Biochemist: What surface does this nanobody cover on Spore-associated protein A from Nakamurella? Both chains are numbered sequentially, with no antibody numbering scheme.

Target: MSVVRKSITAAVLALTVAGGMAATAAPASAGTIQKVGTVRDAGCYGSRLEVKPIMKGNVRLGQVELWYSRANGGTNCVITRNGTGSPATMAELWVDRDGNKRLTRGDGYSKDYGTYPNYAGGAYQTRTDRKCVWFYGSIKVSGVEYWNGSGAWVHCR

Starting nanobody: EVQLVESGGGLVQAGGSLRLSCAASGFTSDNLVFYWYRQAPGKEREWVAAILRPGFADYADSVKGRFTISRDNSKNTVYLQMNSLKPEDTAVYYCNVAEKSDYGDYDEYWGQGTQVTVSS

Predicted complex (target, then binder):
């Protein structure tokens, strides 16, 4: 029997989230919207560092972008722009906070997924100056996910 | 009930290949990061590979280019294809899953491990 460690989410997070998250009651009924970590519906600010096209063969469906601002100890932010009219869109950001260059539990994580008109995100993290990041964006068309991203840890300086 | 079942371990000659499987069940979220760890006798458990999504995978330097982690969502199964095996790859290999909730907490699950032995 494997050892299973459970978080204490049921009582504490439910009370905290329910008390502070009146919007979660309404969006939860939609079933297709997920916001994890820090998400800014207005998108990303600062300088656009990377643009990665999201392709279906030779057809460009949209793009995922990484943005950086010096605000708040360095803010990295991901936005995925959907040009298809099929708005199942996701933006996702990981930040290596402990310097191990891995996808581990101790790292920063933000995700914005939903059936948005034109974009998902800003999925962002603060206090990321000189931290490696990994970013990912996707557009789902007719049940098929198309994606792009960094493909590695980037911007470690 | 969440379950992780590893398989595919065994004895193989150096230079050979093995494919490990981790069949996962009982999860209700797609915010899962799958990991492979390994532990050699007398050593600390070490990270080998991680995958969140197709094309979103990472590897320890010691296995890059030889090991490939992949995920089959239709079977909710994660694989570790191990090629060009060396005696130093001998270890118990563990499947590990972190489930990231919408509230920022994690649930963590470990498999029981599968033995890989690479003979010289």
């Amino acid at each position: 029997m494997s050892v299973v460690r459970k978080s204490i989410t049921a009582a504490v997070l439910a009370l905290t989230v329910a008390g502070g998250m009146a919007a979660t009651a309404a969006p939860a009924s939609a079933g297709t919207i997920q916001k994890v970590g820090t998400v800014r519906d207005a998108g990303c600010y600062g300088s656009r560092l990377e643009v990665k096209p999201i392709m279906k063969g030779n057809v460009r469906l949209g793009q995922v972008e990484l943005w950086y601002s010096r605000a708040n100890g360095g803010t990295n932010c991901v936005i995925t722009r959907n040009g298809t009219g099929s708005p199942a869109t996701m933006a996702e950001l990981w930040v290596d906070r402990d310097g191990n260059k891995r996808l581990t539990r101790g790292d920063g994580y933000s995700k914005d997924y939903g059936t948005y008109p034109n974009y998902a995100g800003g999925a962002y993290q603060t206090r990321t100056d000189r931290k490696c990041v990994w970013f990912y964006g996707s557009i789902k068309v007719s049940g098929v996910e198309y994606w792009n991203g960094s493909g590695a840890w980037v911007h470690c300086r | 009930e969440v379950q992780l079942v590893e398989s595919g371990g065994g004895l193989v000659q150096a230079g050979g290949s093995l494919r490990l499987s981790c069949a996962a069940s009982g999860f209700t979220s797609d915010n899962l990061v799958f990991y492979w760890y390994r532990q050699a006798p007398g050593k600390e458990r070490e990270w080998v590979a991680a995958i969140l999504r197709p094309g979103f995978a990472d590897y320890a330097d010691s296995v890059k280019g030889r090991f490939t982690i992949s995920r089959d969502n239709s079977k909710n199964t994660v694989y570790l294809q191990m090629n060009s095996l060396k005696p130093e790859d001998t270890a118990v290999y563990y499947c590990n899953v972190a489930e990231k909730s919408d509230y920022g907490d994690y649930d963590e699950y470990w498999g029981q491990g599968t033995q890989v032995t690479v003979s010289s």

Structural biologist: It covers strands bearing Trp94, Tyr109, Trp134 and Tyr136, with charged Glu92 and Lys111, plus a loop from Arg102 to Arg105. Every structure and outcome here is predicted, with no binding measured.

Biochemist: Is the p.Asn31Ile+p.Asp105Asn variant predicted to bind more tightly than the starting design?

Structural biologist: No, far less tightly, and it has no reliable pose. Binder Asn31 in CDR1 hydrogen-bonds to target Lys111, which isoleucine cannot do, while binder Asp105 in CDR3 has no steady contact. The paired mutations leave the cause unresolved.

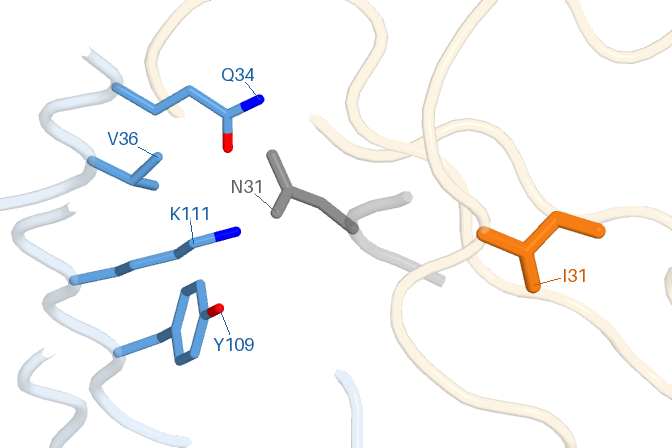
p.Asn31Ile is overlaid on the earlier pose near target Tyr109 and Lys111, with the old side chain gray, the new one orange and target residues blue. In every panel, a dashed line is a polar contact in that particular model; a bond that most other predictions lack is treated as absent in the text.

Biochemist: If built, would p.Asp58Leu+p.Lys100Met be expected to beat the starting design?

Structural biologist: Most likely, yes, so it becomes the parent. In CDR2, Asp58 touches target Trp134 and hydrogen-bonds to Trp153; leucine packs against both, plus Arg102 and Leu103. In CDR3, methionine keeps lysine's contact with target Tyr109 and trades Val36 for Trp94. The pose shifts, and binder Phe56 leaves target Tyr136. Nonpolar side chains plausibly suit these aromatic surroundings, though either mutation could be responsible.

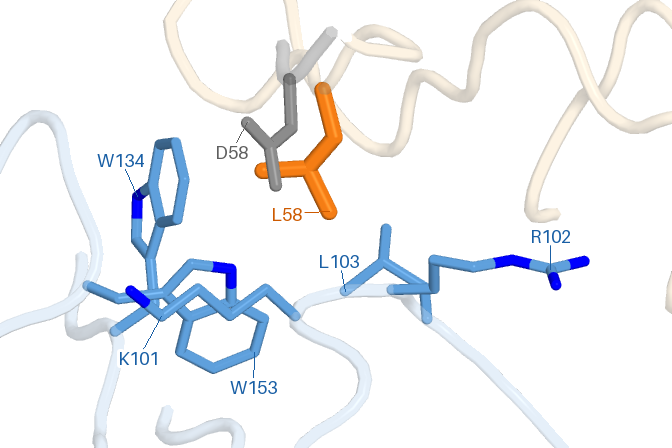
p.Asp58Leu is shown with target Arg102, Leu103, Trp134 and Trp153.

Biochemist: What is the predicted verdict on p.Tyr35Gly+p.Arg53Leu?

Structural biologist: Strongly detrimental, with no trustworthy pose. Tyr35 in CDR1 packs against target Leu103 and hydrogen-bonds to its backbone. Arg53 in CDR2 forms a salt bridge with target Glu92 and lies against Met90 and Tyr136. The variant removes both a ring and a charge, and either loss might matter.

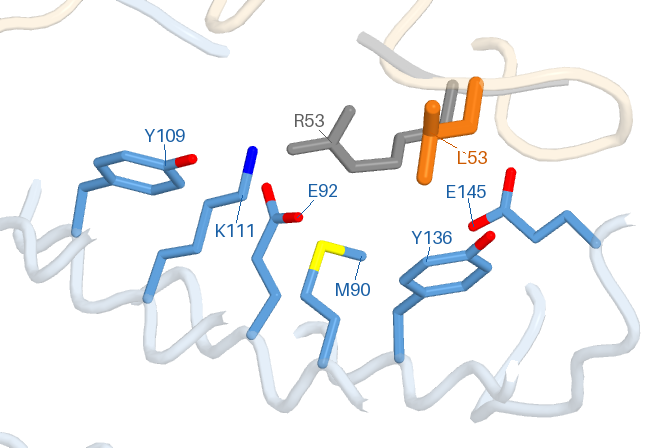
p.Arg53Leu is shown with target Met90, Glu92 and Tyr136.

Biochemist: Would p.Phe56Leu be expected to bind better or worse than the parent?

Structural biologist: Much worse, and its placement is uncertain. Phe56 in CDR2 rests against target Trp94, Leu103 and Trp134. Leucine is also hydrophobic, so the site probably needs the ring's size or flatness.

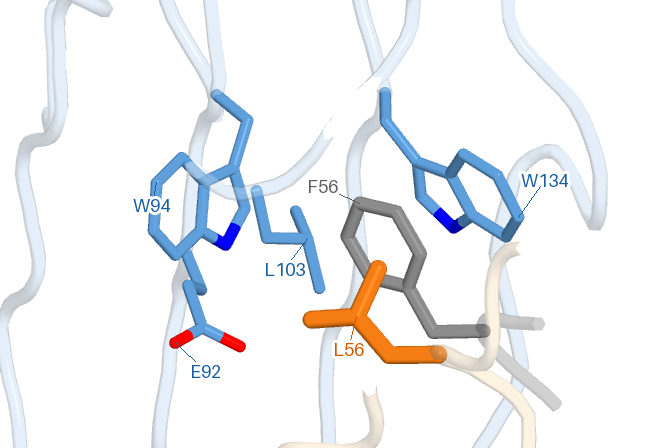
p.Phe56Leu is shown with target Trp94, Leu103 and Trp134.

Biochemist: Does p.Asn31Val tighten predicted binding?

Structural biologist: No, it weakens it. Asparagine's hydrogen bond to target Lys111 gives way to valine packing against Tyr109 and Lys111 in a shifted pose. As with the isoleucine variant, that suggests a preference for a polar group here.

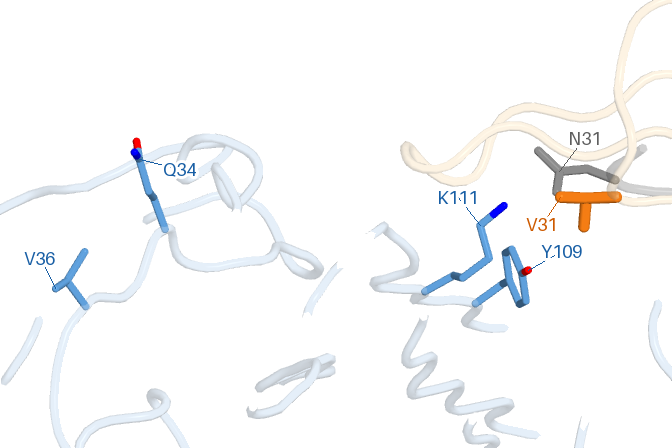
p.Asn31Val is shown with target Tyr109 and Lys111.

Biochemist: Would p.Tyr106Gly be expected to outdo the parent?

Structural biologist: Probably not; it would fall short. Tyr106 in CDR3 lies against target Arg105, whereas glycine offers only a backbone hydrogen bond to it. The pose moves, and binder Arg53 loses target Met90. Side-chain packing appears useful here, and glycine may also loosen the loop.

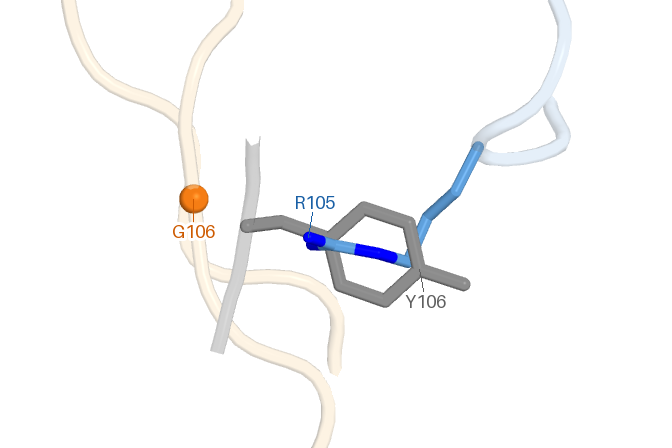
p.Tyr106Gly is shown with target Arg105.

Biochemist: And the computed verdict on p.Leu58Asp?

Structural biologist: Detrimental. Of leucine's target partners, Arg102, Leu103, Trp134 and Trp153, aspartate keeps only Trp134. The pose shifts, breaking the salt bridge from binder Asp30 to target Lys111. Since Met100 stays, this reversal shows that Leu58 contributes in its own right.

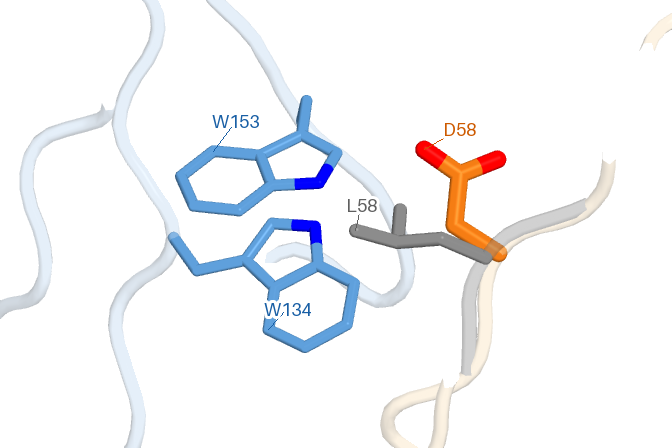
p.Leu58Asp is shown near target Trp134 and Trp153, with the old binder overlaid on the new pose.

Biochemist: Is p.Tyr35Leu modelled as better or worse than the parent?

Structural biologist: Worse. Leucine cannot make tyrosine's hydrogen bond to the backbone of target Leu103, and it only grazes that residue. Binder Ala50 meets Leu103 as the pose adjusts, but apparently cannot replace the ring's reach and hydroxyl.

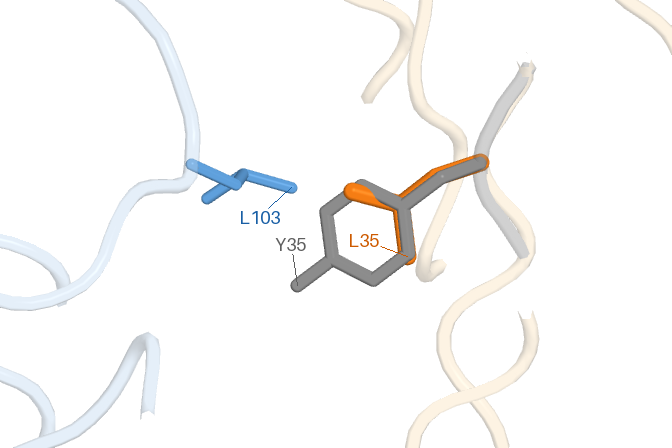
p.Tyr35Leu is shown near target Leu103, with the old binder overlaid on the new pose.

Biochemist: Is p.Leu52His predicted to bind more tightly?

Structural biologist: Yes, and it becomes the parent. Leu52 in CDR2 simply packs against target Trp94; histidine adds a hydrogen bond to it and reaches Tyr109. In the shifted pose, binder Asp30 and Asn31 release target Lys111, Asn31 bonds to target Tyr109, and binder Asp102 meets Lys111 through packing and a backbone hydrogen bond. The gain may reflect both the polar ring and this rearrangement.

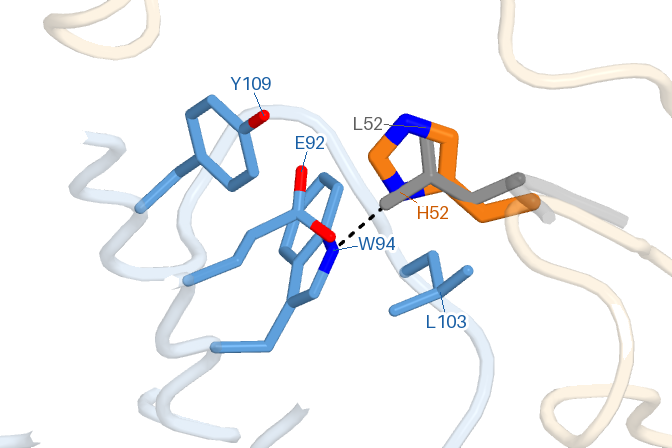
p.Leu52His is shown with target Trp94 and Tyr109.

Biochemist: Would p.Arg53Ile be expected to beat this parent?

Structural biologist: Probably not; it would fall far short, with no dependable pose. Isoleucine lacks the charge to pair with target Glu92, and probably the length to cover Met90 and Tyr136. Arginine seems valuable despite the like charge of target Lys111 nearby.

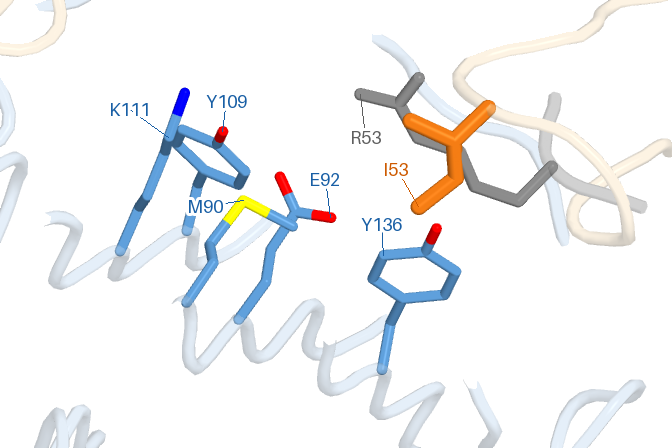
p.Arg53Ile is shown with target Met90, Glu92, Lys111 and Tyr136.

Biochemist: What is the predicted verdict on p.Asp102Asn?

Structural biologist: Neutral, so the parent stays. In CDR3, asparagine still packs against target Lys111 but loses aspartate's salt bridge and backbone hydrogen bond to it. Those bonds may add little, perhaps because water competes for them.

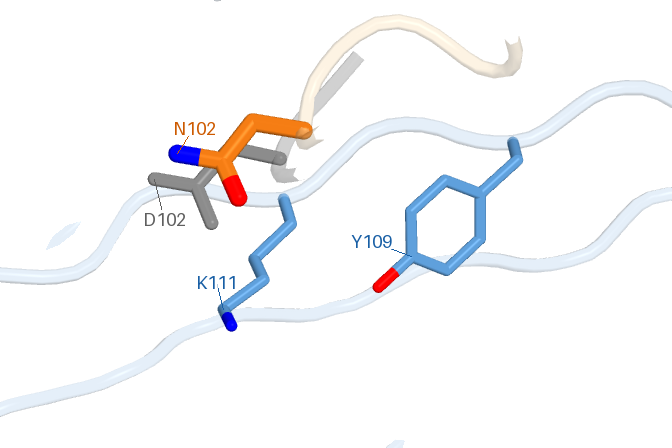
p.Asp102Asn is shown with target Tyr109 and Lys111.

Biochemist: Should p.Tyr106Arg bind better or worse, by prediction?

Structural biologist: Far better, making it the parent. Tyrosine packs against and hydrogen-bonds to target Arg105. Arginine packs against Thr104 and Arg105 and hydrogen-bonds to the backbone of target Leu103 and Thr104. Its long side chain and multiple donors probably suit the loop's carbonyls well enough to outweigh the neighbouring positive charge.

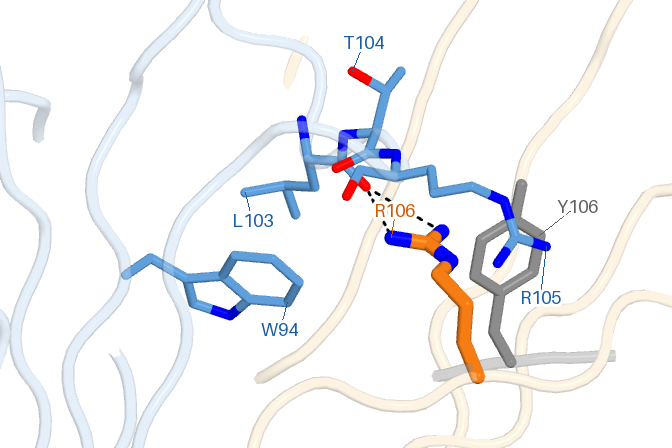
p.Tyr106Arg is shown with target Leu103, Thr104 and Arg105.

Biochemist: Does p.His52Leu+p.Leu58Glu give tighter modelled binding?

Structural biologist: No, much weaker. Leu52 keeps only its packing on target Trp94, losing the hydrogen bond and Tyr109. Glu58 packs against target Arg102, Trp134 and Trp153, and hydrogen-bonds to Trp153 and the Leu103 backbone. The pose shifts: binder Asn31 regains target Lys111, but binder Pro54, Phe56 and Asp102 each lose a contact. Removing histidine undoes an earlier gain, and burying a charge may cost more, but their shares cannot be separated.

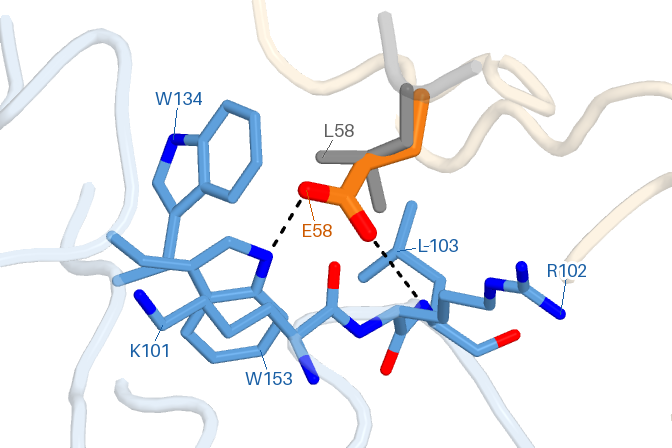
p.Leu58Glu is shown with target Arg102, Leu103, Trp134 and Trp153.

Biochemist: If made, would p.Asp105Pro be expected to surpass the parent?

Structural biologist: Probably not; it would be weaker. Proline touches target Arg105, where aspartate has no stable partner. However, binder Arg106 loses both hydrogen bonds to the target backbone, and binder Pro54 leaves target Tyr136. Proline's rigidity may misalign the neighbouring arginine.

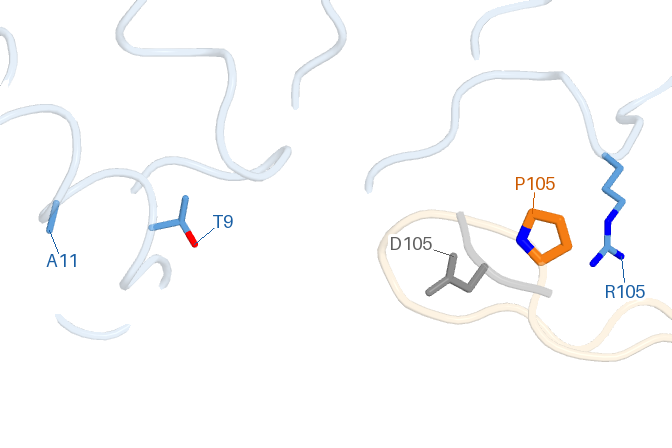
p.Asp105Pro is shown with target Arg105.

Biochemist: The computed verdict on p.Ser101Asn?

Structural biologist: Neutral, and it is not kept. Both residues merely brush target Tyr109, so this CDR3 side chain seems peripheral. Binder Tyr35 loses its packing against target Leu103 without evident cost.

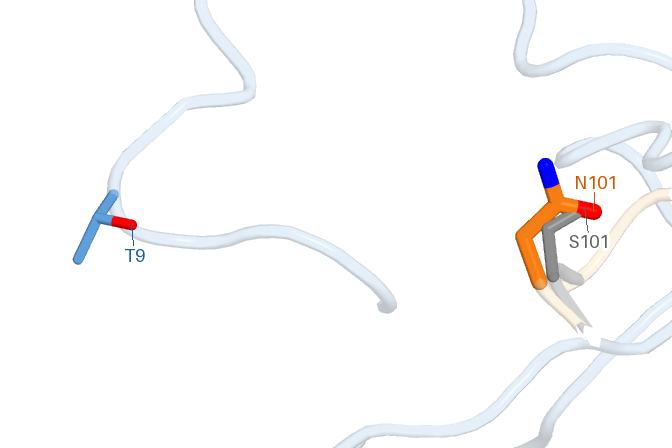
p.Ser101Asn is shown with target Thr9.

Biochemist: Is p.Leu58Phe predicted to bind better or worse?

Structural biologist: Worse. Phenylalanine keeps target Leu103 and Trp153 and adds Trp134, but gives up Arg102. Binder Tyr35 stops packing against target Leu103, and binder Phe56 leaves target Trp153. The larger ring may crowd its neighbours.

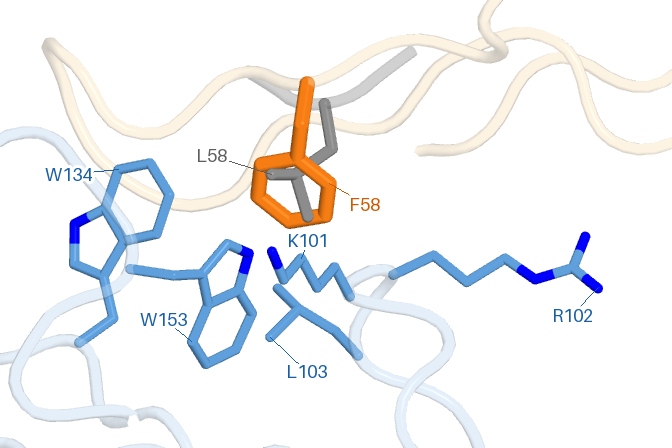
p.Leu58Phe is shown with target Arg102, Leu103, Trp134 and Trp153.

Biochemist: Which design comes out best overall?

Structural biologist: The one carrying p.Leu52His+p.Asp58Leu+p.Lys100Met+p.Tyr106Arg, predicted to bind far better than the start, with a confidently modelled interface.

Final nanobody: EVQLVESGGGLVQAGGSLRLSCAASGFTSDNLVFYWYRQAPGKEREWVAAIHRPGFALYADSVKGRFTISRDNSKNTVYLQMNSLKPEDTAVYYCNVAEMSDYGDRDEYWGQGTQVTVSS

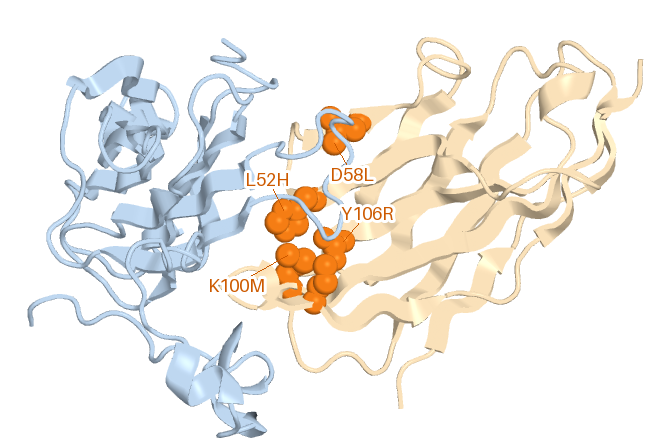
The final complex shows the target in pale blue, the binder in pale orange and the mutated side chains as orange spheres.

Biochemist: What does this target want from a binder?

Structural biologist: The predictions favor close-fitting cover for its aromatic surface: binder Phe56 by target Trp134 and Trp153, medium-sized nonpolar Leu58 by Leu103 and Trp153, and a polar ring, His52, by Trp94 and Tyr109. Binder Met100 also covers that last pair, though its contribution is never isolated.

They also favor well-placed polar groups: binder Arg53 paired with target Glu92, binder Asn31 bonded to target Tyr109, and binder Tyr35 and Arg106 bonded to the backbone of the target's Leu103 loop. Binder positions 101 and 102 tolerate asparagine.

They argue against aliphatic replacements at binder positions 31, 35, 53 and 56, an acid or a bulky ring at 58, proline at 105 and glycine at 106.